Cysteine dioxygenases are iron enzymes that oxidize the sulfur of cysteine, and the target here was a protein annotated as one, from Gammaproteobacteria.

Target sequence: MSEYNRRDILKLSGQAFLALTACSPLLSAAASNENSAISWERFLELCHQLSETQFEPDWDQLKYTQKVQQRLFKLKVDDAKIEAIIRRYRNFRKDFPEIRPMHYQQRFMVSMLEFEPGEEIGLHDHPDMTGVTLCLEGDLKVEHYDLLEQRSESGMFLLKEQQKLNMTKGDSAILTVDHGNIHTLRADKFTRLIDVFTPPYNRDRAQRSKYFQKAETAYLNQAGVFEAEVI

The starting minibinder, 81 residues long: MRRRSRRSRRDRRKIEKIKKDAIAIHAFMDFMLDYADKKLEKAKSSNGDDDDENVSVDFDDMPEDLEEKMYKRFESAIKKN

The site was a broad stretch of the target, taking in the strand from E98 to Q105, the loop bearing F92 and F96, a helix with K81 and R88, and the surface from Y201 to I231. The binder met it with two helices and the loop between them. All structures and binding outcomes below were computed, not measured. Each variant was built on, and compared with, the best design so far, called the template. Edits always refer to the binder.

## Variant 1: F28Y/Y71S

F28Y/Y71S was predicted to be tolerated, and the template stayed. In the first helix, tyrosine lay against target I99 and P101 just as phenylalanine had. In the second, the small serine gave up the aromatic contact with target F92 and touched N91 instead.

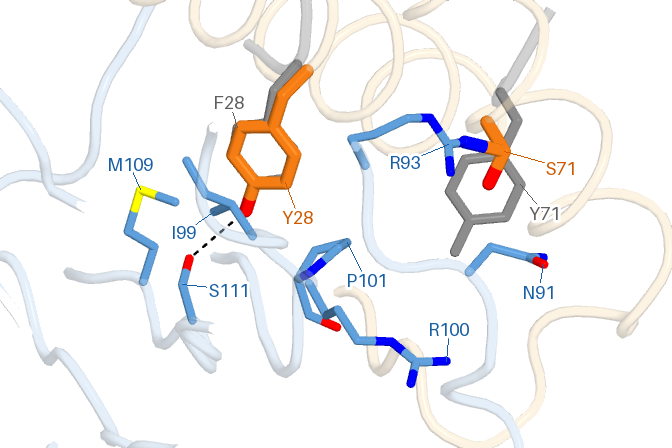
F28Y/Y71S near target N91, I99 and P101, with old side chains in gray, new ones in orange and target residues in blue. These views use one predicted model apiece and draw its polar contacts as dashes; the text follows the consensus of the predictions, so the two can differ.

## Variant 2: D60E/E67K

D60E/E67K left predicted binding about level and was not kept. The longer acid in the loop preserved the salt bridge to target K81. Lysine at 67, in the second helix, still rested against target R88 but could not pair with its charge, suggesting that the original salt bridge there was dispensable.

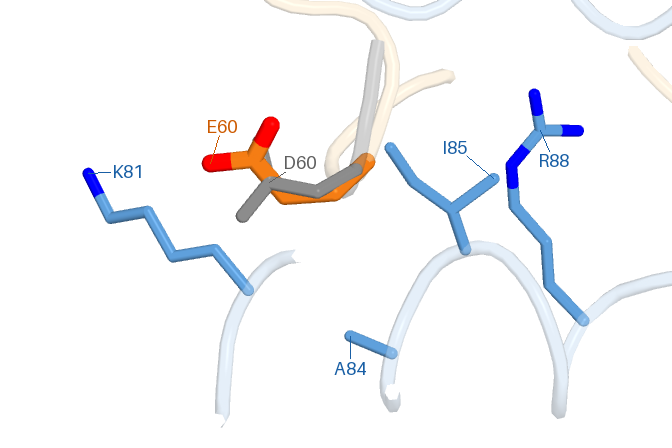
D60E with target K81, A84, I85 and R88.

## Variant 3: K17G/F28T

K17G/F28T underperformed in silico. Glycine lost the lysine's hydrogen bond to the backbone of target D95. Threonine found a hydrogen bond to target R93 and kept I99, but left P101. Both residues favor helices less than those they replaced, so either could have unsettled the first helix.

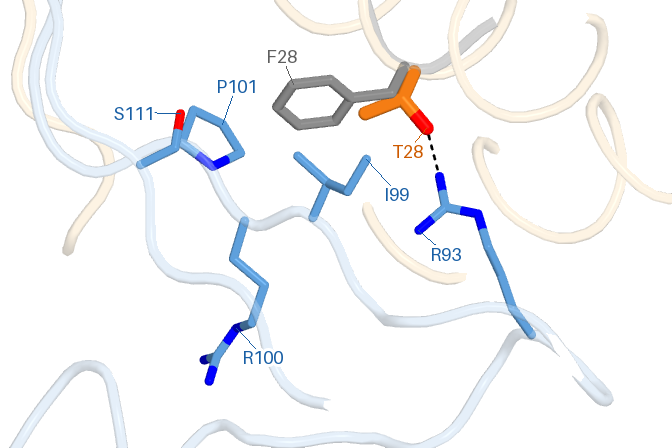
F28T with target R93, I99 and P101.

## Variant 4: A22K/E67I

A22K/E67I was predicted to boost binding and became the template. Lysine at 22, in the first helix, lay along target Y211 as alanine had. Isoleucine at 67 traded the salt bridge for nonpolar contact with target R88 and Y89, and binder F59 and Y71 gained hydrogen bonds to target Y89 and E98. An arginine's carbon chain and a tyrosine ring plausibly suit a hydrophobic neighbor, though neither edit was tested alone.

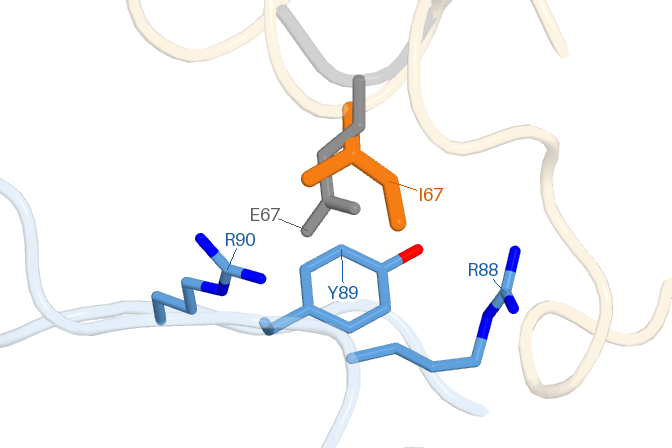
E67I with target R88, Y89 and R90.

## Variant 5: M29T/P63Y

By the model, M29T/P63Y was less likely to bind. Threonine retained the first helix's contacts with target Y201 and A206. In the loop, proline had only grazed target R88, whereas tyrosine reached I85, R88 and R100, hydrogen bonding to the last. However, binder F59 and M62 lost backbone hydrogen bonds to target Y89 and R88, so the ring may have been accommodated at the expense of the surrounding loop.

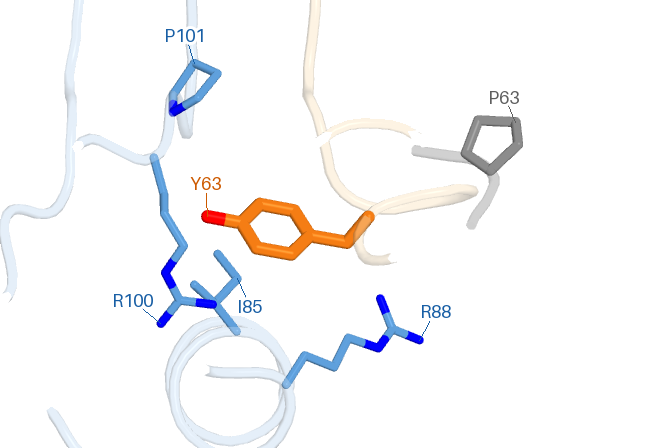
P63Y with target I85, R88 and R100, the old binder laid onto the new pose.

## Variant 6: D21I/F28Y

D21I/F28Y performed on a par with the template in silico, and the template stood. Isoleucine shifted position 21, in the first helix, from target F96 to I121. Tyrosine kept the contacts with target I99, R100 and P101 and added a hydrogen bond to S111. Hydroxyls already bond well with water, which may be why this brought no evident gain.

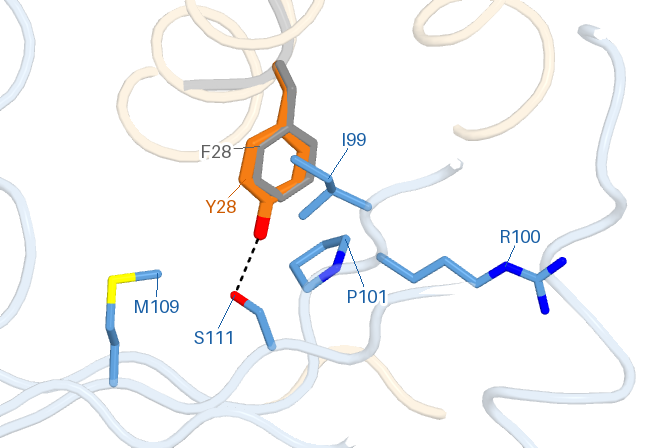
F28Y with target I99, R100, P101 and S111.

## Variant 7: I15M/D61Y

I15M/D61Y was expected to hurt. Early in the first helix, isoleucine had touched target Q213 and I231, while the more flexible methionine held only I231. Tyrosine replaced a loop aspartate that scarcely met the target and hydrogen bonded to target K81, but binder F59 lost its backbone bond to target Y89. Either change could have been responsible.

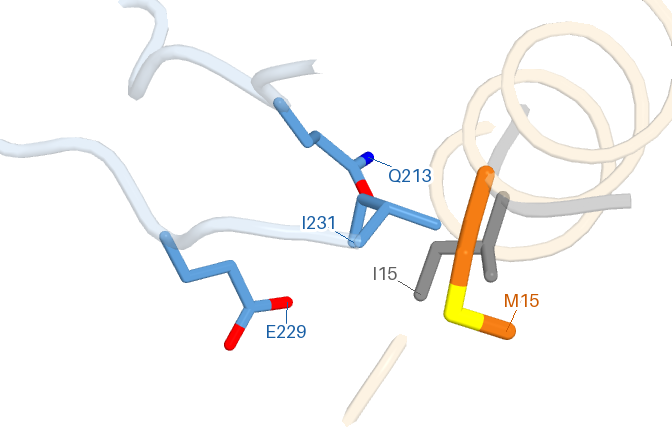
I15M with target Q213, E229 and I231.

## Variant 8: K22A/F74V

K22A/F74V was predicted to be neutral and was set aside. Alanine still touched target Y211, and valine moved position 74, in the second helix, from target F92 to F96. The return to alanine hints that isoleucine at 67 mattered more than lysine at 22 in the earlier gain, although the valine could have masked a loss.

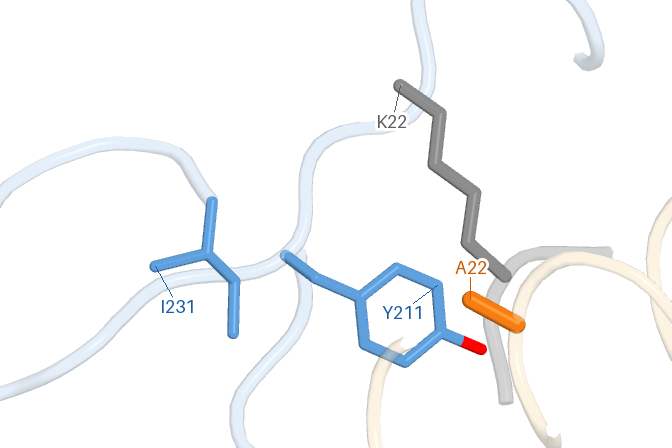
K22A with target Y211 and I231.

## Variant 9: I15M/L33Y

I15M/L33Y was predicted to diminish binding sharply. Methionine again lost target Q213. Leucine at 33, in the first helix, had nestled among target Y104, N202 and R203. Tyrosine kept only the latter two, and binder D37 lost its salt bridge to target R203. The rigid ring may have fitted poorly, but I15M had already appeared in a setback and may share the blame.

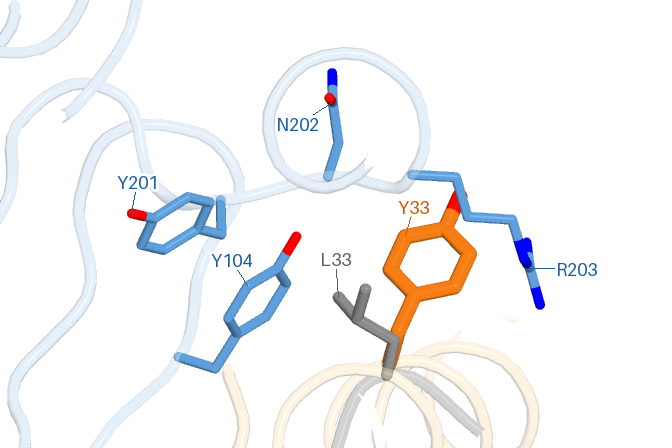
L33Y with target Y104, Y201, N202 and R203.

## Variant 10: F28R/L33M

F28R/L33M was predicted to be tolerated, without displacing the template. Arginine left target R100 and P101, lay against F96 and I99, and formed a salt bridge with E98. Methionine at 33 lost target Y104 just as tyrosine had, so that loss alone probably did not explain the previous drop. A flexible chain may simply fit here more easily than a ring.

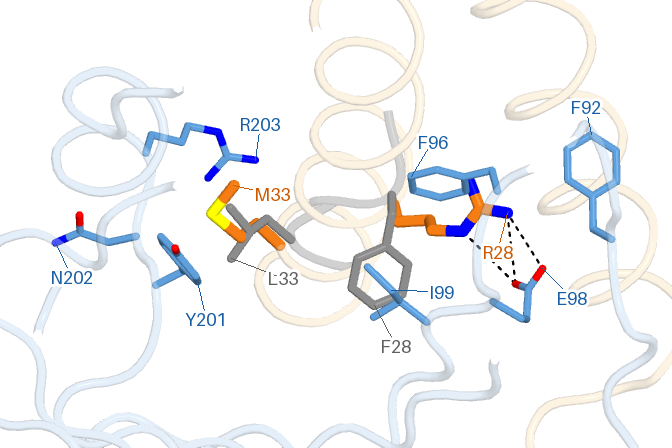
F28R/L33M with target F96, E98, I99, N202 and R203.

## Variant 11: D11E/D30E

D11E/D30E was expected neither to help nor to hurt, and was not retained. Both edits lengthened acids on the fringe of the first helix's contact surface. Position 11 went from brushing target Q213 to having no stable partner, while position 30 stayed in marginal contact with target R203.

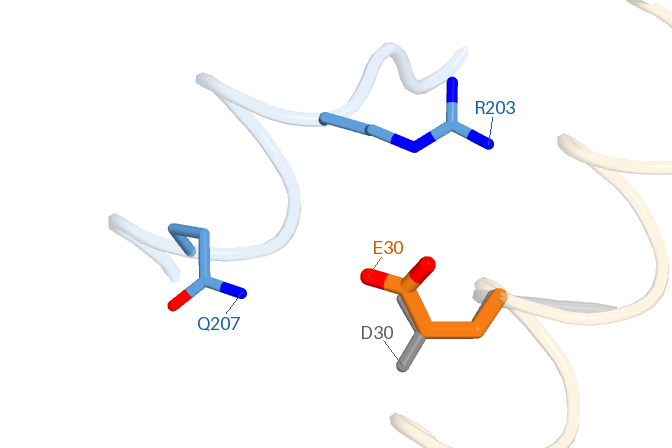
D30E with target R203 and Q207.

## Variant 12: K14Y/F28V

K14Y/F28V roughly matched the template in silico and was not adopted. Tyrosine at 14, in the first helix, exchanged contact with target Q213 and a salt bridge to E216 for contact with I231. Valine at 28 kept only target I99. Since valine is branched like threonine and also left target P101, the earlier K17G/F28T setback more likely involved the glycine or threonine's polarity.

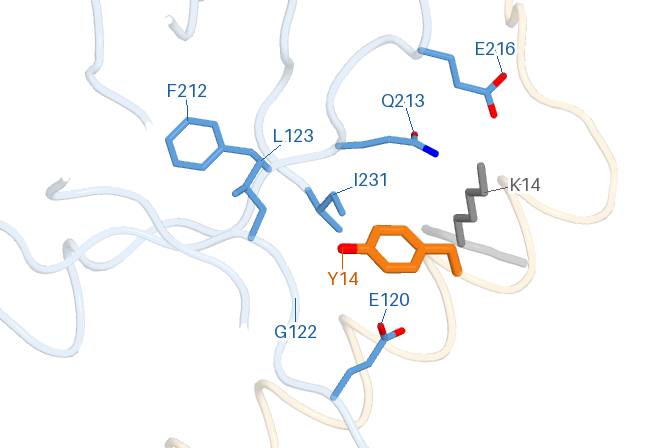
K14Y with target Q213, E216 and I231.

## Variant 13: F28M/F74V

With F28M/F74V, predicted binding hardly moved, and the template was unchanged. Methionine left target R100 and P101 and spread over F96, E98 and I99. Valine again switched from target F92 to F96, while binder I67 picked up target F92. These hydrophobic contacts seemed able to rearrange at little cost.

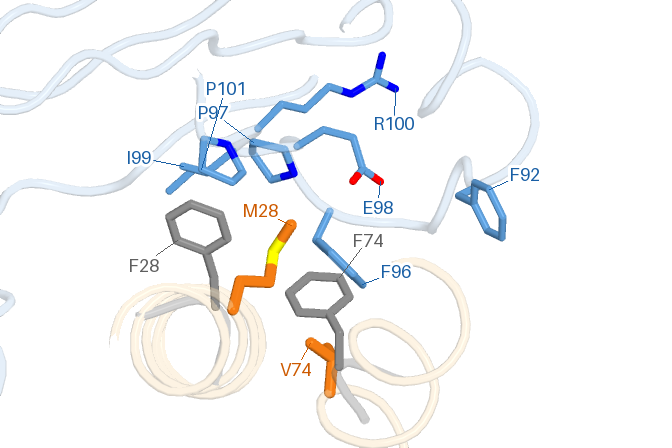
F28M/F74V with target F92, F96, E98 and I99.

## Variant 14: L33W/D61E

L33W/D61E was predicted to be damaging. Tryptophan kept leucine's partners and added target Y201 and A206, but binder A36 lost touch with target Y104. The loop glutamate only skimmed target K81 and R88, much as aspartate had skimmed R88. Crowding by the large ring is a plausible cause, consistent with tyrosine at 33, although both designs edited at 61 also fell behind.

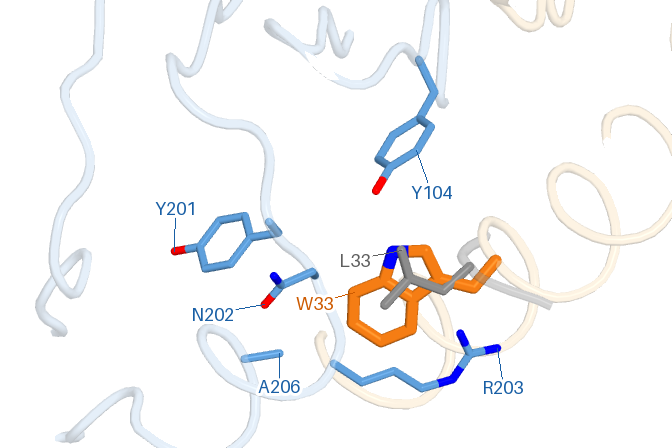
L33W with target Y104, Y201, N202, R203 and A206.

## Variant 15: D21S/P63D

By the model, D21S/P63D was about as likely to bind as the template, which remained in place. Serine kept target F96 and hydrogen bonded to the backbone of G122. Aspartate at 63 lost proline's faint contact with target R88, and binder F59 lost its bond to target Y89. Neither that bond nor the proline therefore seemed essential, pointing to the tyrosine's bulk or to M29T in the earlier M29T/P63Y result.

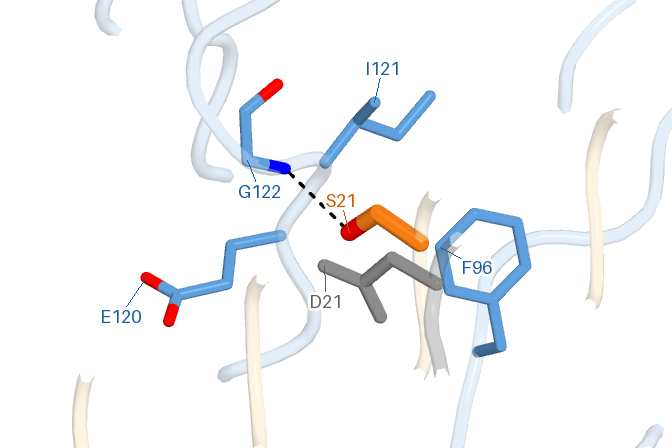
D21S with target F96, E120, I121 and G122.

## Variant 16: A24I/V55L

A24I/V55L outperformed the template in silico and was kept. Isoleucine at 24, in the first helix, met target F96 as alanine had, but with more nonpolar surface to offer the ring. Leucine in the loop brushed target Q106 as well as valine's partner Q105, and binder K17 regained its hydrogen bond to the backbone of target D95. Fuller coverage of target F96 is a reasonable explanation, but the contacts changed little and the edits were not separated.

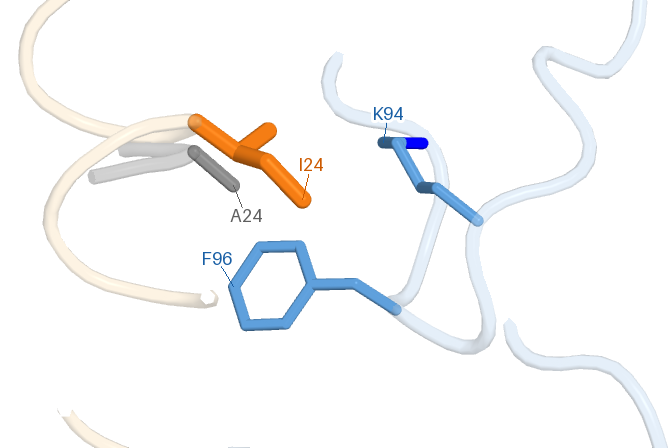
A24I with target K94 and F96.

## What the target wants

The best design carried A22K/A24I/V55L/E67I. It was predicted to bind far better than the start, with a confidently modelled interface.

Final sequence: MRRRSRRSRRDRRKIEKIKKDKIIIHAFMDFMLDYADKKLEKAKSSNGDDDDENLSVDFDDMPEDLIEKMYKRFESAIKKN

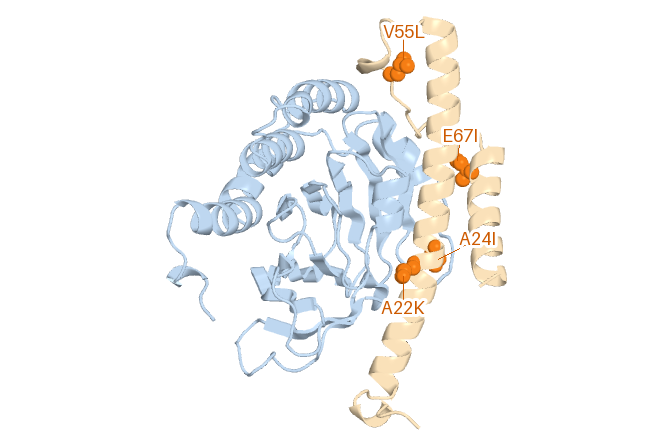
The final complex, with the target in pale blue, the binder in pale orange and side chains that differ from the start as orange spheres.

The predictions favor a largely hydrophobic face on the binder's first helix: I15 and I18 against target I231, I24 and I25 against target F96, and M29, M32 and L33 across target P101, Y104 and Y201. Acids at binder 34 and 37 complement target R203. In the loop, binder V57 and F59 pair their backbones with the target strand at M102 and Y104, and binder D60, or a glutamate, meets target K81. These backbone pairings and the acids at 34 and 37 were never edited, so their importance is inferred from the structures.

In the second helix, the predictions lean toward a hydrophobic residue at 67 against target R88 and Y89. Binder Y71 and F74 cover target F92, though designs with smaller residues at either held level. Position 28 accepted aromatic, aliphatic and long basic side chains, and position 21 was also permissive.

The predictions argue most against large rings at binder 33 and methionine at 15. Glycine at 17, threonine at 28 or 29, tyrosine at 63 and changes at 61 also deserve caution, although each was tried only alongside another edit. Extra contacts from a bulky side chain did not ensure better predicted binding, and the favored designs came from modest changes that left the existing fit largely intact.